User: What surface does this minibinder cover on its target, a 5'-nucleotidase C-terminal domain-containing protein from Capnocytophaga?

Target: MKNFLLRLFLLSVFLSSCKSNGYFPQAIHGEQLQITKDTEEDEQIKDYLSPFRYHLNKYLDKVLSYNKTPMLKVIDPEVMNMPIGNFFADSQCEQADSYFLKKRKKHIDFAMFNWGGIRTEVPQGDITIRQVFQIMPFENQLVVAELTGDMLYNMAKYLVESKFPHPLSKQVQLTINKRGEVVSFLINKRPVQRKKRYFVCTFDYLYQGGDKMNFFKDALSVTNIDYTSRDAIIDFLRKTDTLDFKTDERFRIKK

Starting binder: DDPEIRDSFIRLYVAYEQPDISLEDLEFFLEAFLRRLDRKGDLTEDQRIQRAQTEIMLRKVRERQ

Advisor: Its three helices cover a patch where aromatic and aliphatic side chains lie among charged ones. All structures and binding effects here are predictions; none of these binders has been made or assayed.

User: Binder Val14, in the first helix, rests against target Leu60, Phe133 and Gln134. Would skipping Val14Leu mean missing a better binder?

Advisor: No, drop it; predicted binding falls sharply, and no reliable pose emerges. Leucine may be too long for this space.

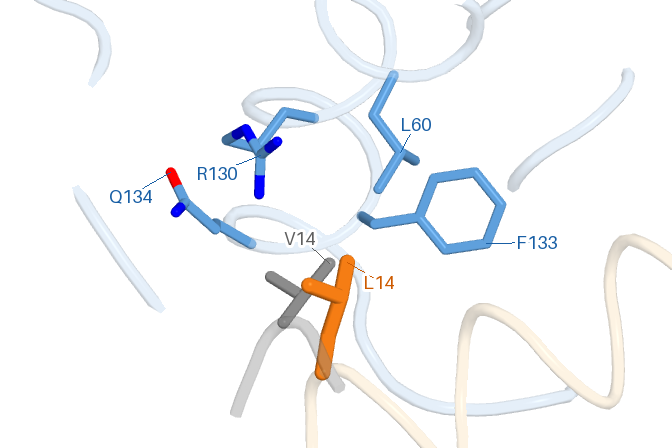
Val14Leu near target Leu60, Phe133 and Gln134, with the old side chain gray, the new orange and target residues blue. Dashes in these pictures mark polar contacts in a single prediction; the text counts only contacts that most of the models share.

User: Binder Arg11 touches target Phe133 and Glu139, near the like-charged Arg230, while the binder's loop residue Asp42 has no steady partner. Does Arg11Gln with Asp42Ala hold on as well?

Advisor: No, it is predicted to hold less well. Its placement is uncertain, and neither substitution can be blamed alone.

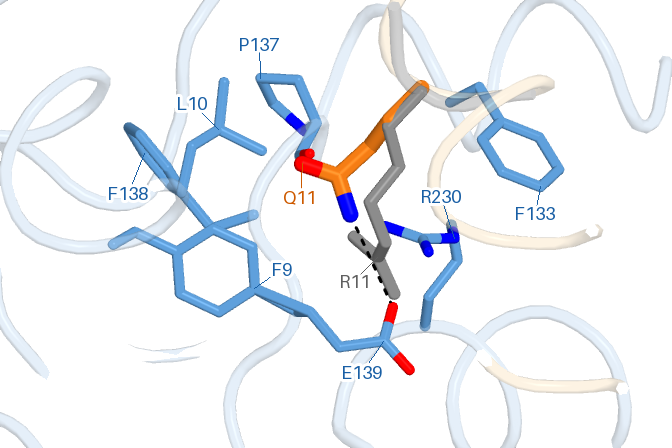
Arg11Gln near target Phe133, Glu139 and Arg230.

User: Does Asp42Ile alone, at that loop position, make a weaker binder?

Advisor: Yes, weaker in the model, with no dependable pose. Target contacts don't explain this; aspartate may support the loop's shape.

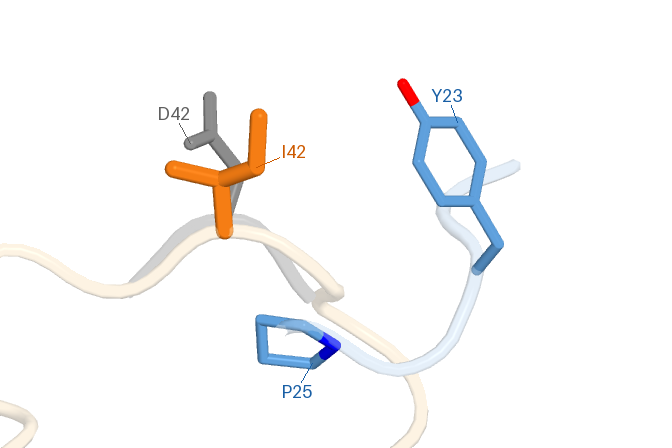
Asp42Ile overlaid on the earlier pose, with target Tyr23 and Pro25.

User: Another candidate pairs Arg11Gln with Ser22Asn, replacing a loop serine that grazes target Asn3. Would I miss anything by dropping it?

Advisor: Yes, keep it; predicted binding improves, making this the working design. The pose shifts, Gln11 hydrogen-bonds to the backbone of target Pro137, and binder Val14 gains contact with target Arg130. Asn22 has no stable partner. Removing a positive charge beside target Arg230 plausibly helps, and the earlier pair may have suffered from losing Asp42, but neither new substitution is isolated.

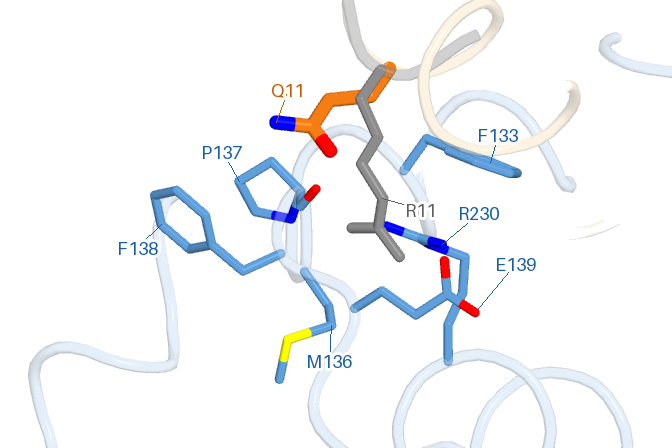
Arg11Gln near target Pro137, Phe138 and Arg230.

User: Binder Glu17 forms a salt bridge with target Arg130, and Gln50, in the third helix, leans on target Phe52. Does Glu17Gln with Gln50Trp keep its grip?

Advisor: No, the computed grip is far poorer, with no settled pose. Neutralizing the salt bridge, adding a bulky ring, or both could be responsible.

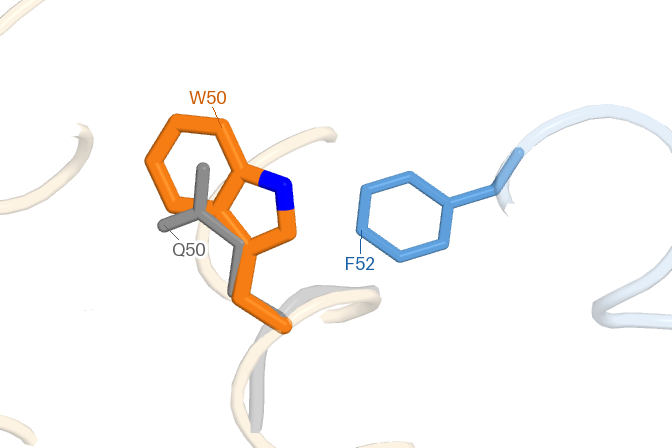
Gln50Trp overlaid on the earlier pose, with target Phe52.

User: Binder Asp7 touches target Phe133 and pairs with Arg230, though the target's acidic Glu139 and Asp231 are close. Does Asp7Phe weaken binding?

Advisor: Yes, greatly, by prediction, leaving no clear placement. Losing the salt bridge probably outweighs any relief from repulsion.

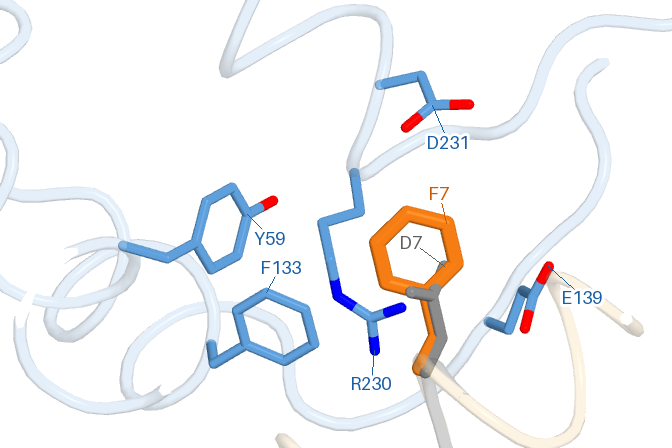
Asp7Phe overlaid on the earlier pose, with target Phe133, Arg230 and Asp231.

User: Binder Phe9 lies against target Phe52 and Leu56, while binder Arg51 makes no lasting contact. Would discarding Phe9Pro with Arg51Glu cost me a better binder?

Advisor: No, discard it; expected binding is much worse and the pose unresolved. Proline removes an aromatic contact and likely disrupts the first helix, though the charge reversal may contribute.

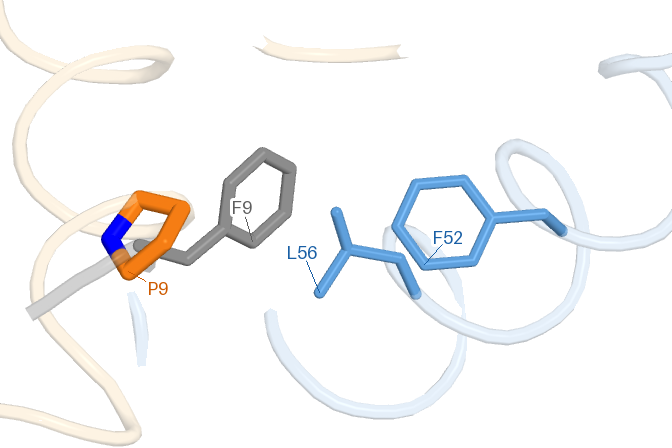
Phe9Pro overlaid on the earlier pose, with target Phe52 and Leu56.

User: Ile10, in the binder's first helix, contacts target Leu56 and Phe133. Does Ile10Ala hold on as well?

Advisor: Yes, and far better in the prediction, so it joins the working design. Ala10 still touches Phe133, but the binder adopts a different pose. A lone methyl group may let the helix settle where branched isoleucine cannot, and alanine also favors helices.

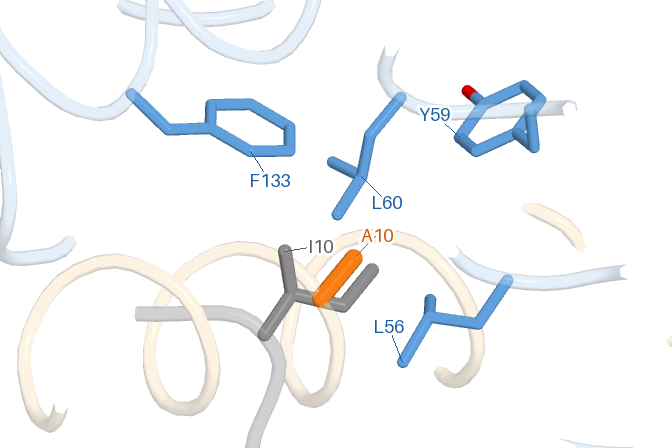
Ile10Ala among target Leu56, Tyr59, Leu60 and Phe133.

User: Ala52, in the binder's third helix, has no regular target contact. Does Ala52Ile make it weaker?

Advisor: Yes, much weaker as modelled, without a trustworthy pose. The contacts offer no explanation; isoleucine might crowd the binder's own fold.

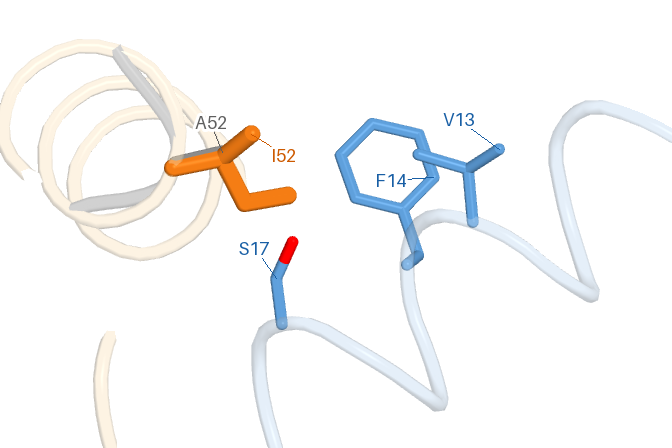
Ala52Ile overlaid on the earlier pose, with target Val13, Phe14 and Ser17.

User: Binder Gln50 still meets target Phe52. I'm tempted to drop Gln50Asn; would I miss an improvement?

Advisor: No, predicted binding declines steeply. In a shifted pose, Asn50 only brushes target Pro137 and Phe138. Binder Phe9 loses target Phe52, and binder Glu17 loses its salt bridge. Glutamine's extra length may help keep the whole binder seated.

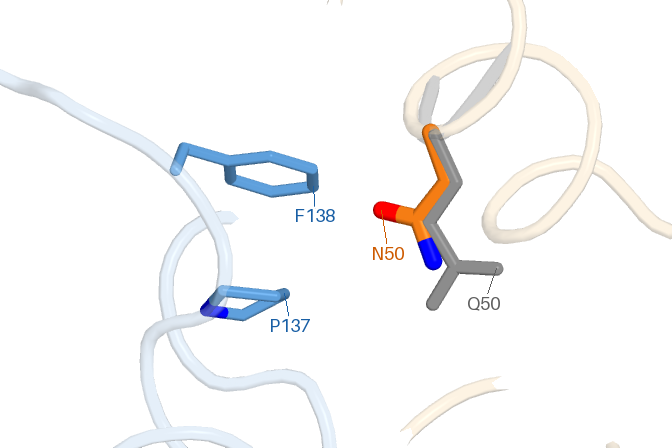
Gln50Asn with target Pro137 and Phe138, the old binder overlaid on the new pose.

User: In the working design, Asp7 now touches and hydrogen-bonds to target Tyr59, still near Asp231. Does Asp7Met hold as firmly?

Advisor: No, its modelled hold is weaker. Met7 rests on target Arg230, the pose moves, and binder Arg6 loses its own hydrogen bond to Tyr59. Together with the phenylalanine result, this suggests the position needs polar interactions.

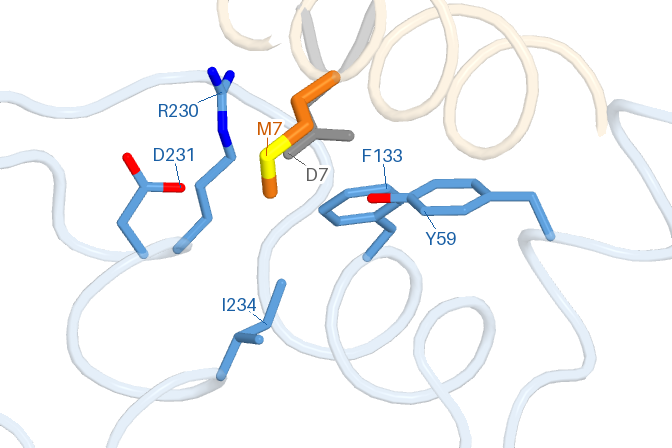
Asp7Met near target Tyr59, Arg230 and Asp231.

User: Binder Arg59, in the third helix, currently lacks a steady target partner. Does Arg59Ala weaken binding?

Advisor: No, predicted binding is stronger, and the working design takes it on. Ala59 also lacks a partner, while the pose shifts and binder Ile49 leaves target Leu49. Those contacts don't account for the gain, which may be indirect.

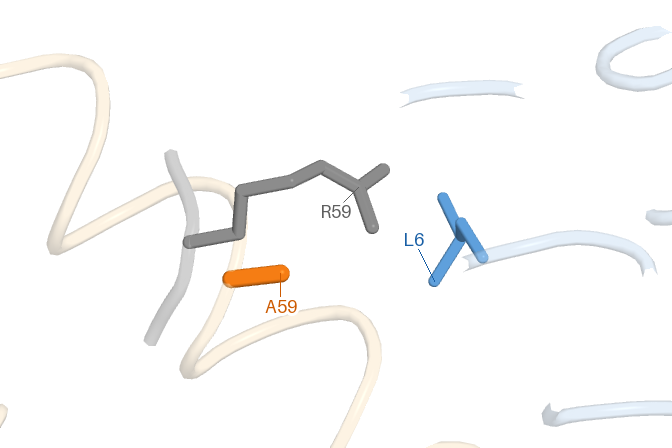
Arg59Ala with target Leu6.

User: Binder Gln11 now nestles against target Phe133, Pro137 and Phe138, hydrogen-bonding to Arg230 and the backbones of Met136 and Phe138. Would omitting Gln11Phe forfeit a better binder?

Advisor: No, omit it; computed binding drops heavily, with no convincing pose. A phenyl ring cannot replace the amide's hydrogen bonds, which likely anchor the binder to this target loop.

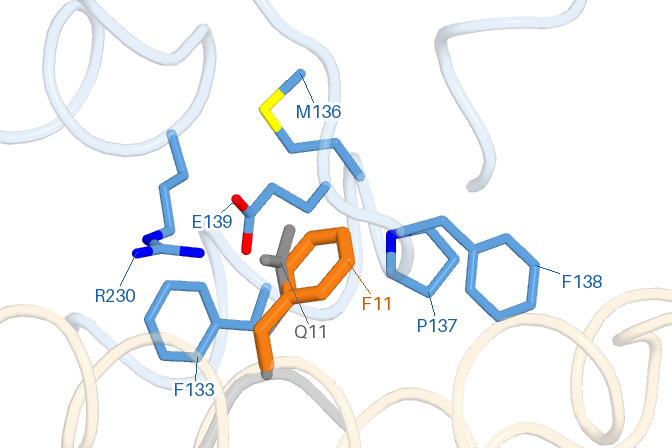
Gln11Phe overlaid on the earlier pose, with target Met136, Pro137, Phe138 and Arg230.

User: Glu63, near the binder's C-terminus, has no persistent contact. Does Glu63Pro hold on as well?

Advisor: Yes, about as well by prediction, so the working design keeps glutamate. The pose shifts, but Pro63 finds no steady partner either. A helix's end probably tolerates proline better than its middle.

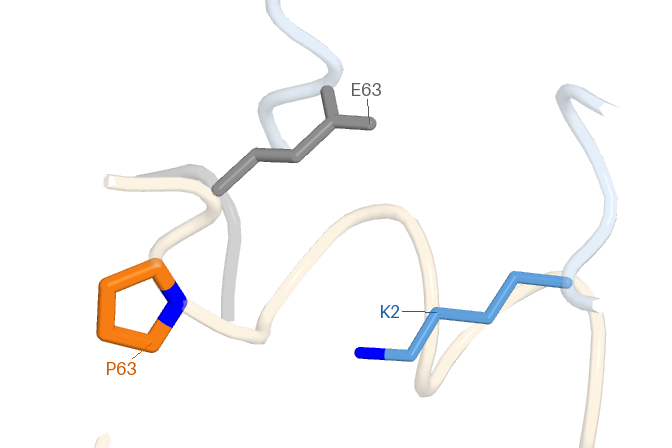
Glu63Pro with target Lys2.

User: Ser8, in the binder's first helix, hydrogen-bonds to target Glu139 and Arg230. Is Ser8Ala a weaker binder?

Advisor: Yes, it is predicted to be far weaker, and its position is uncertain. Alanine lacks only the hydroxyl, so those hydrogen bonds appear important.

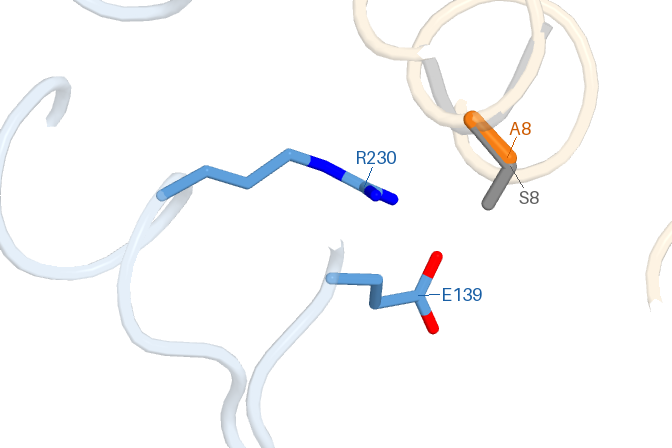
Ser8Ala overlaid on the earlier pose, with target Glu139 and Arg230.

User: Binder Ala10 sits against target Phe133. Would leaving out Ala10Asn mean overlooking a better candidate?

Advisor: No, leave it out; expected binding is far lower, with no well-defined pose. Asparagine brings bulk and polarity to a hydrophobic spot. Since isoleucine also trails alanine, small size seems to matter.

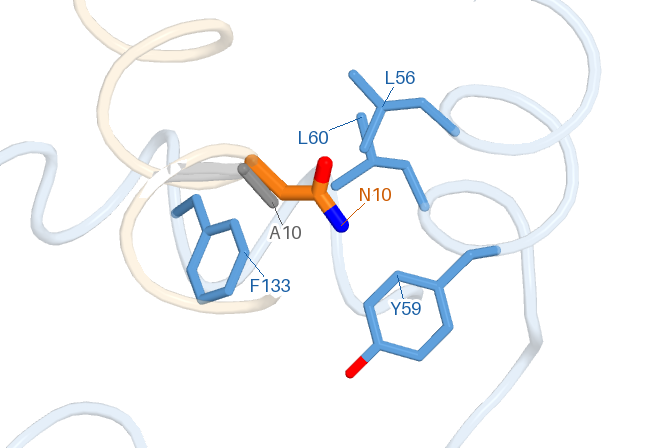
Ala10Asn overlaid on the earlier pose, with target Leu56, Leu60 and Phe133.

User: Binder Gln11 has its hydrogen-bond network, and Asp25, in the second helix, touches target Phe138. Does Gln11Ala with Asp25Phe keep its hold?

Advisor: No, the predicted hold is much poorer, and no arrangement is reliable. Losing glutamine's network is a likely cause, although Phe25 could also crowd the target loop.

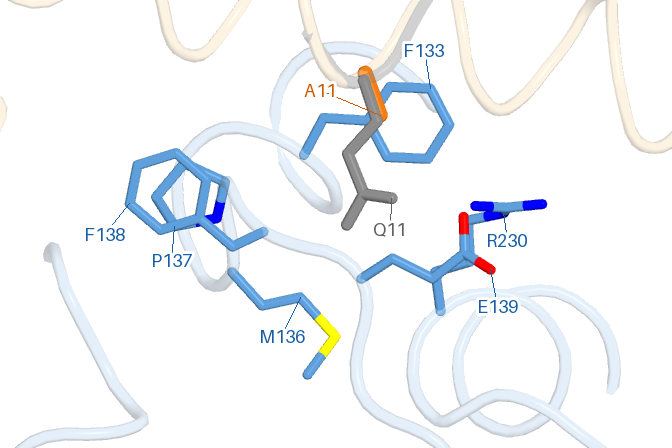
Gln11Ala overlaid on the earlier pose, with target Phe133, Pro137, Phe138 and Arg230.

User: Which design comes out best, and what does this target want?

Advisor: The best carries Ile10Ala, Arg11Gln, Ser22Asn and Arg59Ala. It is predicted to bind far better than the start, with a confidently modelled interface.

Final binder: DDPEIRDSFAQLYVAYEQPDINLEDLEFFLEAFLRRLDRKGDLTEDQRIQRAQTEIMLAKVRERQ

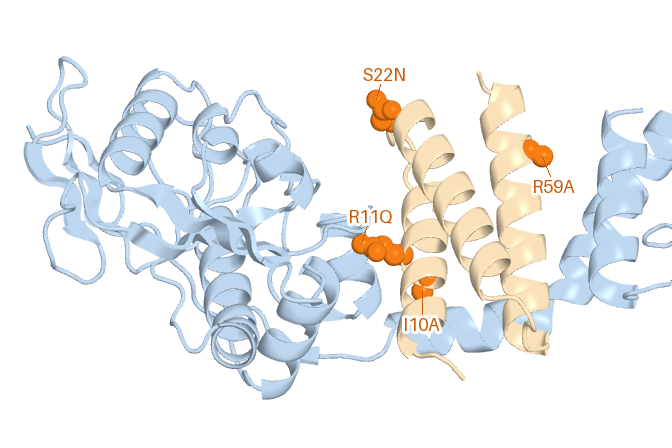
The final complex, target pale blue and binder pale orange, with side chains that differ from the start as orange spheres.

The predictions favor a closely fitting first helix: a small alanine at binder position 10 and a compact valine at 14 against target Phe133, with aromatic Phe9 and Tyr13 covering target Leu56. They also favor precise polar partners, with binder Asp7 meeting target Tyr59, Ser8 meeting Glu139 and Arg230, and Gln11 reaching the backbone of Met136 and Phe138. Binder Glu17 retains its salt bridge to target Arg130, while binder Ile21, Leu26 and Phe29 gather around target Phe138, though no candidate isolates their contributions.

The predictions argue against enlarging binder positions 10 or 14, putting nonpolar side chains at 7, 8 or 11, shortening Gln50, and probably placing proline within the first helix. They also favor keeping Asp42 and Ala52, even though neither shows a steady target contact.